# Replacements in an antibody Fv against a gas vesicle protein

The target was a GvpL/GvpF family gas vesicle protein from Streptomyces.

Target sequence: MTEVITYAYAVARDTDGVLEAELSGLPGVADAPVHLVHTRHCDDEVAAASPVPAQDFQEAALRTHLEDLDWLESVARAHHRVIEALAARTTVLPLRLATVVAA

Starting Fv (heavy chain H: and light chain L:, each numbered sequentially): VH: EVQLVQSGAEVKKPGESLRISCKGSGYSETGPYIEWVRQMPGKGLEWMGDILMYLGITNYSPSFQGHVTISADKSISTAYLQWSSLKASDTAMYYCARSSVSTFYLMEYWGQGTLVTVSS VL: DIVMTQTPLSLPVTPGEPASISCKSSQSLEQFSSSGPYLTWYLQKPGQSPQLLIYWASNLGSGVPDRFSGSGSGTDFTLKISRVEAEDVGVYYCQNSQLFMVTFGQGTKLEIK

The predicted pose of the binder on its target:
């Protein structure tokens, strides 16, 4: 599997530029790394996101997987772990579970 | 068939605590959310927050964060909405609704509502 | 925050005539979804709980008559009733469930004149 899409966790403010280092090593959904992407809105606004396999996270696959309670628990716990890590440092605007960026 | 049955109407005084309930039946096998929605007299619908029943994970509208507590007892399929200290401005109809992540939070099933009146 | 703005707020109609309700969002509802937009319409009949009418902008809820239709994308959405019937009276709400929170429009009260 070589195709990836973006799973988004939250929008946050990274005024000091230290937020990425504080997320280092934090496993995201599907054990993927968590990255910060600057939005085009302003310089200190970032989105927290992970690259995830398209096969498992494109919308049709998500509809199926999210009916599996063990899979839902895994995604929900990772999602909230990332939000909690961000919220300990800054103002966070959390996104809902299963928010993926269209290709 | 999914049903959501809410606890009965309440008449309270400012400063009192209150917990209202929403009991579900006719379960889906997916992980349901219970959504809480406020409707002040003569006003529209306001989303308060929700809870993922099986895991107890809550989300709150910023307008309600810190003002109410959402909780659940999954052993009896019941979600709760709770105030530690009611205000007159909490007078409203409160609905619960069921959604799920797999339907992207579609509120397909609604409870009958609980009228809460807070007056001195 | 995403603000949902409905127009008109009051809509008197004659039975048999069409009706149209507008809902505008302060931000695009397609930014984070491949099958979006996640824009839903509810009808709250007098004295009743809200009921699902249209989901994801254009899909009819179960048992909803086909005189109802929904359309729109981005920030602009429309609910249409091709021929209003007496049972259609009530308050119509649009709802965003996409991003980080659920927000409702203010409601449009449809009445028979």
């Amino acid at each position: 599997m070589t195709e990836v899409i973006t799973y988004a966790y939250a929008v946050a403010r990274d005024t000091d530029g230290v937020l990425e280092a504080e997320l280092s090593g934090l496993p995201g959904v599907a054990d993927a790394p968590v990255h910060l992407v600057h939005t085009r809105h302003c310089d200190d606004e970032v989105a927290a996101a992970s690259p995830v396999p398209a096969q498992d996270f494109q919308e049709a696959a998500l509809r199926t997987h999210l009916e599996d309670l063990d899979w839902l628990e895994s995604v929900a716990r990772a999602h909230h772990r990332v939000i909690e890590a961000l919220a300990a440092r800054t103002t966070v605007l959390p996104l809902r579970l299963a928010t993926v960026v269209a290709a | 068939e999914v049903q959501l049955v809410q606890s009965g109407a309440e008449v309270k005084k400012p400063g009192e605590s209150l917990r209202i309930s929403c009991k579900g039946s006719g379960y889906s096998e997916t992980g349901p959310y219970i959504e809480w929605v406020r409707q002040m007299p003569g006003k529209g619908l306001e989303w308060m927050g929700d809870i993922l029943m099986y895991l107890g994970i809550t989300n709150y509208s910023p307008s309600f964060q810190g003002h109410v507590t959402i909780s659940a007892d999954k052993s009896i399929s019941t979600a709760y909405l709770q105030w530690s200290s009611l205000k007159a401005s909490d007078t409203a109809m409160y609905y619960c609704a069921r959604s799920s992540v797999s339907t992207f939070y579609l509120m397909e099933y609604w409870g009958q509502g609980t009228l809460v009146t807070v007056s001195s | 925050d995403i603000v949902m703005t409905q127009t008109p707020l009051s809509l008197p109609v004659t039975p048999g005539e069409p009706a149209s309700i507008s809902c505008k969002s302060s931000q695009s509802l397609e930014q984070f979804s491949s099958s979006g937009p996640y824009l839903t319409w509810y009808l709250q009949k007098p004295g009743q709980s809200p009921q699902l009418l249209i989901y994801w902008a254009s899909n009819l809820g179960s048992g909803v008559p086909d005189r109802f239709s929904g359309s729109g994308s981005g920030t602009d959405f429309t609910l249409k009733i091709s021929r209003v019937e007496a049972e259609d009276v009530g308050v119509y709400y649009c709802q965003n469930s996409q991003l980080f929170m659920v927000t409702f429009g203010q409601g449009t009260k449809l009445e028979i004149k």

All structures and binding outcomes here were predicted by computation, not measured.

## Trial 1: H:Val101Ile/L:Leu99Ser

Together, H:Val101Ile/L:Leu99Ser improved predicted binding over the starting design. In CDR-H3, H:Val101 had rested against target Leu66 and Leu97. Isoleucine, one carbon larger, kept both and reached Leu72 in the same hydrophobic patch. In CDR-L3, L:Leu99 had only grazed target Leu95 and Arg96, whereas serine packed against Thr99 and formed a backbone-to-backbone hydrogen bond with Arg96.

Target Arg96 also gained packing from H:Tyr33 and hydrogen bonds from H:Ser99 and the H:Phe104 backbone. H:Phe104 left target Glu59 and Arg63, and H:Tyr105 lost its hydrogen bond to the target Leu97 backbone. Neither replacement could be credited alone, and both were carried forward as the reference.

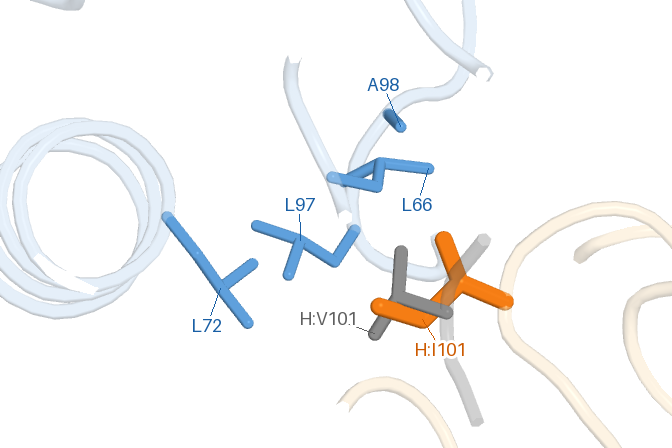
H:Val101Ile is shown with the old side chain gray, the new one orange, and target Leu66, Leu72, Leu97 and Ala98 blue. Only one of the repeated predictions is pictured each time, with dashes for its possible hydrogen bonds; the text follows the consensus of the predictions, so the two can differ.

## Trial 2: L:Gln98Leu

L:Gln98Leu gave a poorer predicted binder than the reference. This CDR-L3 glutamine had no consistent target contact, and the variant could not be placed reliably, so the contacts left the loss unexplained.

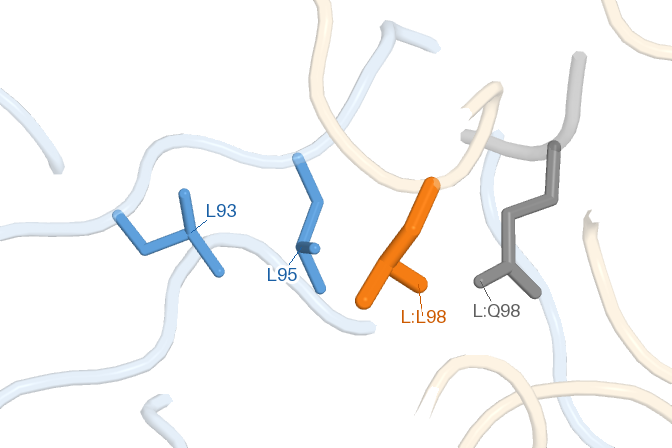
L:Gln98Leu is shown with target Leu93 and Leu95.

## Trial 3: L:Ser33Leu

Predicted affinity was much lower with L:Ser33Leu. The CDR-L1 serine had not steadily engaged the target, and no dependable complex emerged for leucine. A larger, nonpolar side chain may have disturbed the loop itself.

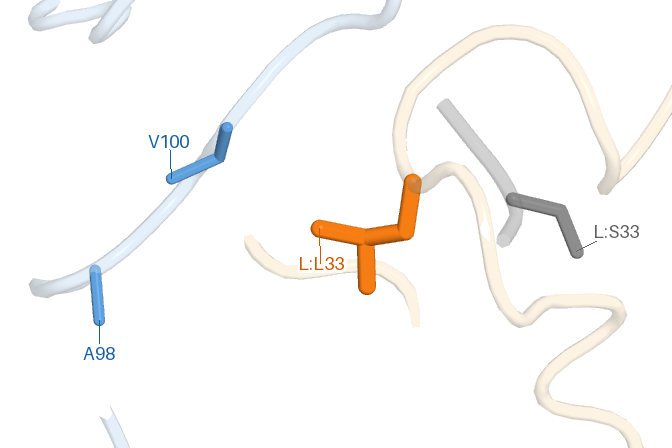
L:Ser33Leu appears beside target Ala98 and Val100.

## Trial 4: H:Ser100Tyr

H:Ser100Tyr was expected to hurt binding greatly. The serine, in CDR-H3, had lightly brushed target Arg96. A bulky ring might have been hard to accommodate in this version of the loop, but the variant's pose was too uncertain to tell.

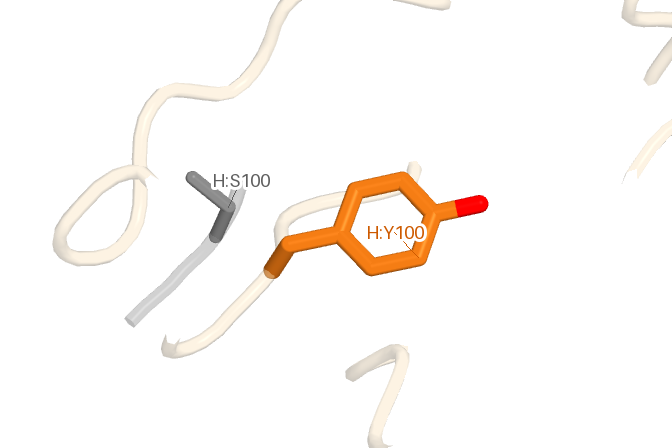
H:Ser100Tyr is shown with no target residue close enough to draw.

## Trial 5: L:Phe32Leu/L:Ser34Phe

The CDR-L1 pair L:Phe32Leu/L:Ser34Phe reduced predicted binding. It removed a ring that had packed against target Val101 and added one where serine had made no lasting contact. Without a reliable pose or separate variants, neither change could be singled out.

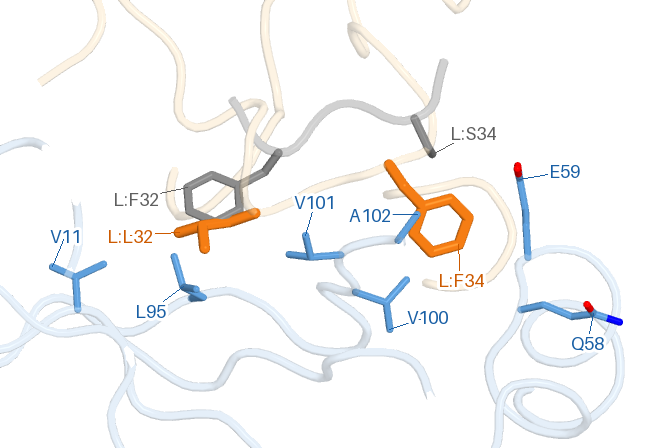
L:Phe32Leu/L:Ser34Phe is shown among target residues including Glu59, Leu95, Val100, Val101 and Ala102.

## Trial 6: H:Phe104Trp

With H:Phe104Trp, the design was expected to be a much weaker binder. This CDR-H3 phenylalanine had held target Arg96 through both packing and a backbone hydrogen bond. Tryptophan yielded no trustworthy pose. Although also aromatic, its larger ring system perhaps could not fit without displacing that backbone.

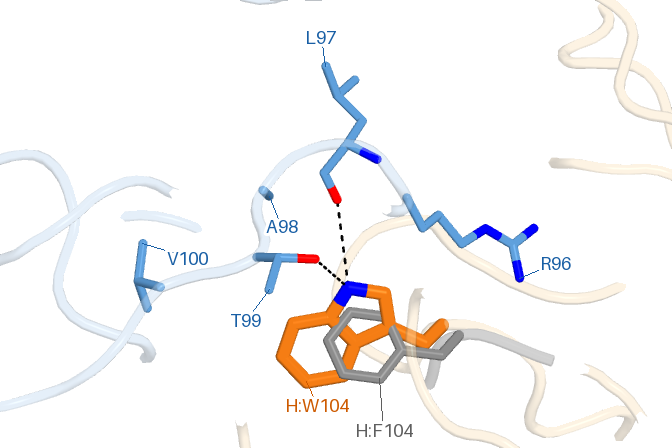
H:Phe104Trp is shown along target Arg96 through Val100.

## Trial 7: H:Ile57Tyr

Predicted affinity was much higher with H:Ile57Tyr. In CDR-H2, isoleucine had scarcely reached target Ala76 and His80, which lay a helical turn apart. Tyrosine packed against both. Its longer, flat side chain probably suited a surface where a small alanine left room beside a histidine ring. This design became the reference.

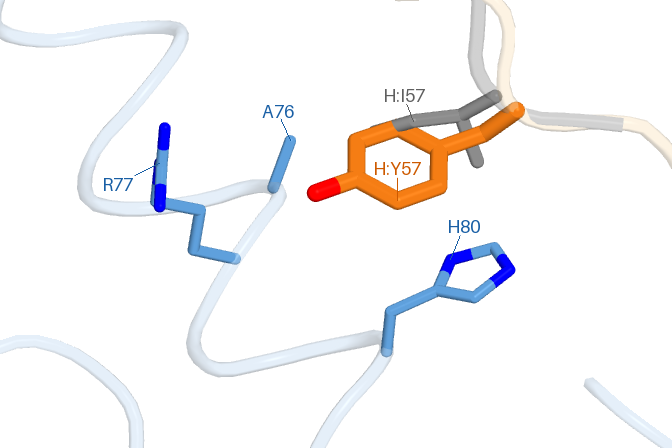
H:Ile57Tyr appears with target Ala76, Arg77 and His80.

## Trial 8: H:Ser102Asp/L:Ser99Leu

H:Ser102Asp/L:Ser99Leu produced a far poorer predicted binder. H:Ser102 in CDR-H3 had lacked a steady partner, while L:Ser99 had packed against and hydrogen-bonded to target Arg96 and Thr99. Restoring leucine may have disrupted that fit, or aspartate's charge may have been unwelcome near the target's leucines. No reliable pose was available to distinguish these possibilities.

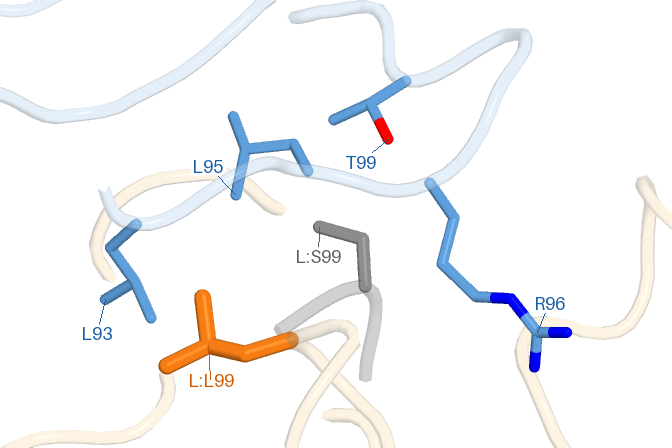
L:Ser99Leu is shown with target Leu93, Leu95, Arg96 and Thr99.

## Trial 9: L:Pro37Asn

L:Pro37Asn lowered predicted affinity. Neither residue at this CDR-L1 position consistently touched the target, but nearby L:Ser35 lost its hydrogen bond to target Glu59. Proline restricts the backbone, so replacing it may have loosened the loop.

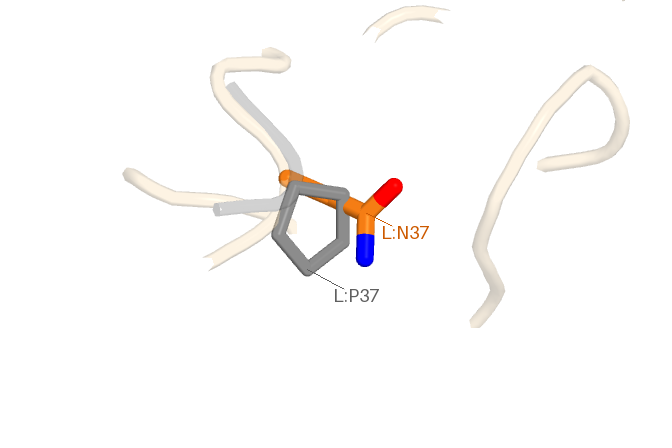
L:Pro37Asn is shown with no target residue within drawing range.

## Trial 10: H:Tyr33Glu/L:Phe32Leu

Predicted binding was sharply reduced by H:Tyr33Glu/L:Phe32Leu. The CDR-H1 tyrosine had packed against target Arg96, whereas glutamate, despite its complementary charge, found no stable contact. L:Phe32 had lain against target Leu95 and Val101, while leucine merely skimmed Val100, Val101 and Ala102.

H:Ser99 and H:Phe104 also released target Arg96. New hydrogen bonds from H:Tyr105 to the target Leu97 backbone and from the L:Ser35 backbone to target Glu59 did not compensate, nor did packing of L:Trp56 against target Arg63. Disruption around Arg96 was a plausible cause, though neither replacement was isolated.

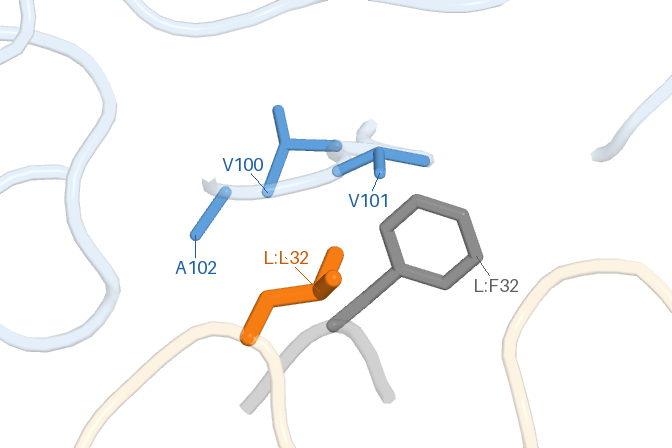
L:Phe32Leu is shown near target Val100, Val101 and Ala102, with the old binder superimposed on the new pose.

## Trial 11: H:Ser100Tyr

On the reference containing H:Tyr57, H:Ser100Tyr gave much lower predicted affinity. Here the serine's backbone had hydrogen-bonded to target Arg96, while tyrosine made no steady contact. H:Phe104 lost its packing against target Arg96 and Thr99, and L:Ser99 lost its backbone bond to Arg96, suggesting that the ring unsettled its neighbors in this design.

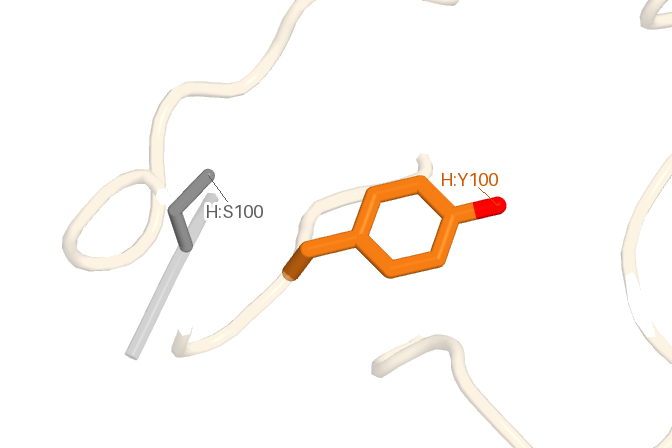
H:Ser100Tyr appears without target residues, none being near enough to draw.

## Trial 12: H:Leu55Tyr

H:Leu55Tyr was expected to hurt binding. The CDR-H2 leucine had packed against Glu73 on a target helix, and tyrosine kept that contact while adding Leu72. The contacts did not explain the decline: touching more of the target was no guarantee of improvement.

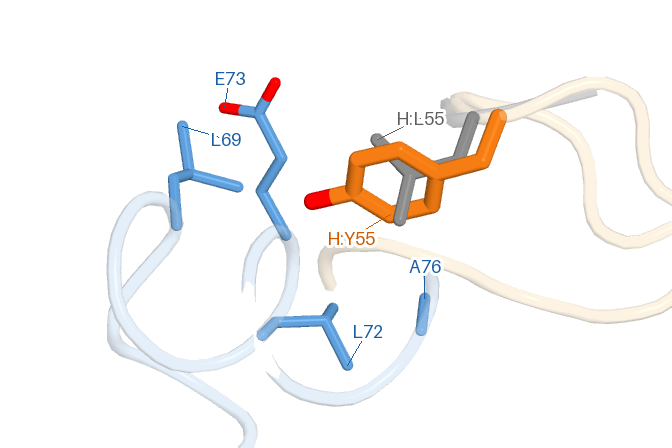
H:Leu55Tyr is shown with target Leu69, Leu72, Glu73 and Ala76.

## Trial 13: H:Tyr57His

The H:Tyr57His variant was a much poorer predicted binder. Tyrosine had covered target Ala76 and His80, whereas histidine gave no dependable placement. Since isoleucine had also fared worse, the position seemed to need tyrosine's reach or breadth, which a smaller, more polar ring lacked.

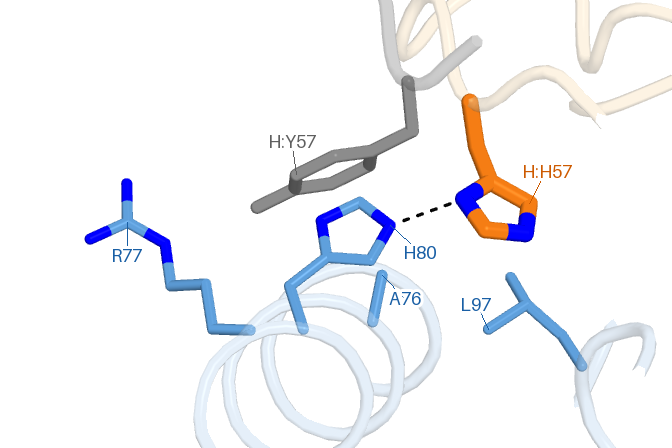
H:Tyr57His appears with target Ala76, Arg77, His80 and Leu97.

## Trial 14: L:Ser35Gly

L:Ser35Gly left predicted binding essentially unchanged. Glycine gave up the CDR-L1 serine's hydrogen bond to target Glu59, and L:Phe32 lost its packing against target Val101. Both contacts therefore appeared dispensable, so losing the Glu59 bond was unlikely to explain trial 9 by itself. The reference kept serine.

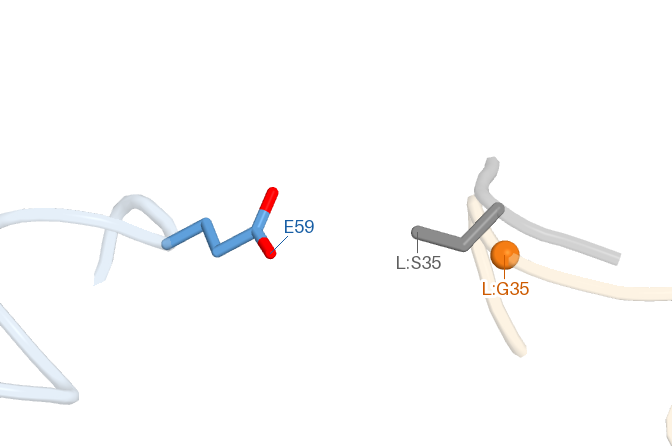
L:Ser35Gly is shown beside target Glu59.

## Trial 15: H:Ser102Leu

With H:Ser102Leu, the design was expected to be a stronger binder. Where the CDR-H3 serine had made no consistent contact, leucine packed against target Leu62, Arg63 and Leu66. These helical leucines and the arginine's aliphatic stem probably offered nonpolar surface that serine had left uncovered. Elsewhere, H:Thr30 gained packing against target Leu69, and L:Ser35 lost its bond to target Glu59. The replacement joined the reference.

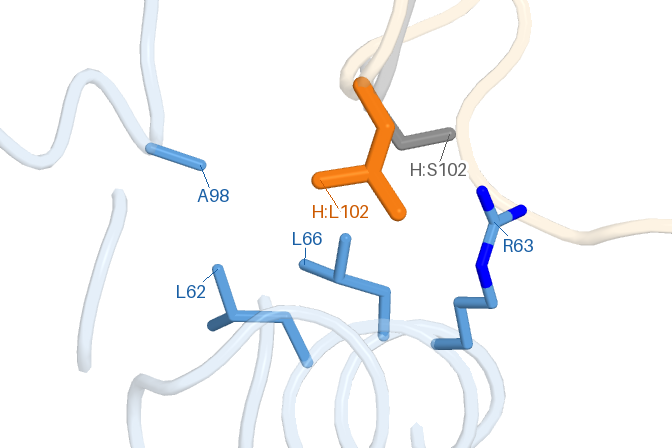
H:Ser102Leu is shown with target Leu62, Arg63, Leu66 and Ala98.

## Trial 16: L:Gln98Leu

Repeated on the new reference, L:Gln98Leu again reduced predicted binding. Neither side chain steadily met the target. L:Ser99 gained a hydrogen bond to the target Arg96 backbone, but H:Thr30 and L:Met101 lost their packing against target Leu69 and Leu93, respectively. Glutamine may have supported the binding loops indirectly.

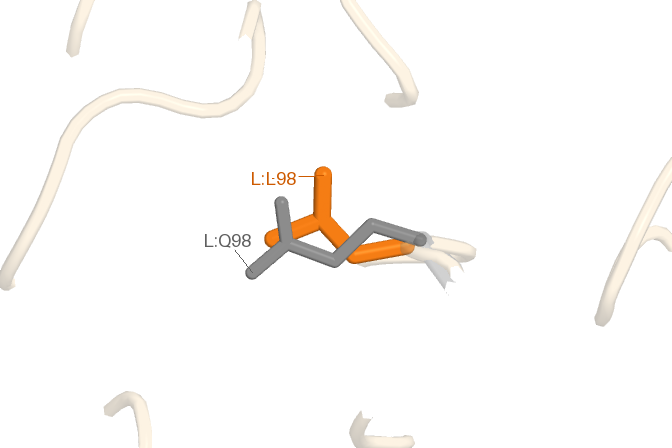
L:Gln98Leu is shown with no target residue near enough to include.

## Trial 17: H:Ser100Tyr

With H:Leu102 present, H:Ser100Tyr left predicted affinity about the same. Serine and tyrosine each only grazed target Arg96, and H:Tyr54 lost its packing against target Leu69. H:Leu102 may have anchored the loop enough to tolerate a previously damaging ring, although the contacts did not establish this. Serine was retained.

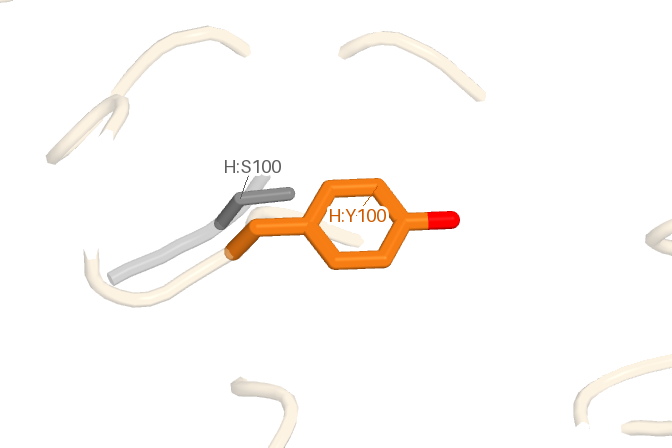
H:Ser100Tyr is shown with the target too distant to draw.

## The final design and the target's preferences

The best design carried H:Ile57Tyr/H:Val101Ile/H:Ser102Leu/L:Leu99Ser. It was expected to be a much stronger binder than the starting Fv, and its interface was modelled with moderate confidence.

Final Fv: VH: EVQLVQSGAEVKKPGESLRISCKGSGYSETGPYIEWVRQMPGKGLEWMGDILMYLGYTNYSPSFQGHVTISADKSISTAYLQWSSLKASDTAMYYCARSSILTFYLMEYWGQGTLVTVSS VL: DIVMTQTPLSLPVTPGEPASISCKSSQSLEQFSSSGPYLTWYLQKPGQSPQLLIYWASNLGSGVPDRFSGSGSGTDFTLKISRVEAEDVGVYYCQNSQSFMVTFGQGTKLEIK

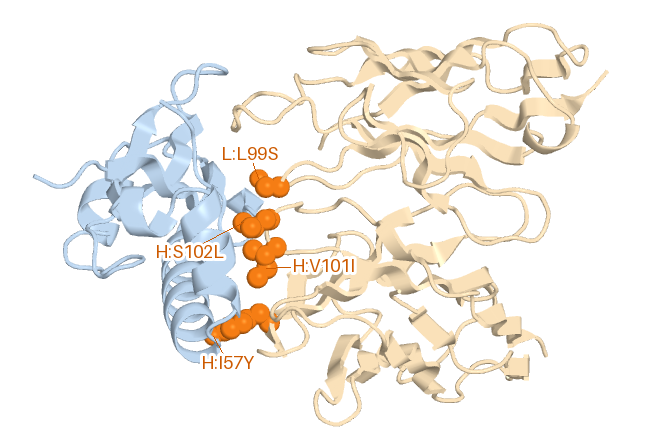
The final complex is shown with the target pale blue, the binder pale orange, and side chains that differ from the start as orange spheres.

The predictions favored a binder that enclosed Arg96 in the target's loop. H:Glu35 and H:Asp50 supplied salt bridges, the rings of H:Tyr33, H:Phe104 and H:Tyr105 supplied packing, and H:Ser99 and the backbones of H:Phe104 and L:Ser99 supplied hydrogen bonds. Alongside, L:Phe100 and L:Met101 covered target Leu93.

On the target's helices, the predictions favored H:Tyr57 against Ala76 and His80, aliphatic H:Leu102 against Leu62, Arg63 and Leu66, and H:Leu55 over tyrosine near Glu73. Hydrophobic H:Ile101 and small L:Ser99 were favored as a pair.

They disfavored a larger ring at H:Phe104, a smaller one at H:Tyr57, and the replacements tried at L:Ser33, L:Pro37 and L:Gln98, even though those light-chain residues lacked steady target contacts. Tyrosine in place of H:Ser100 was at best neutral. Overall, predicted affinity rose when side chains extended their packing onto the helices while the enclosure of target Arg96 stayed intact.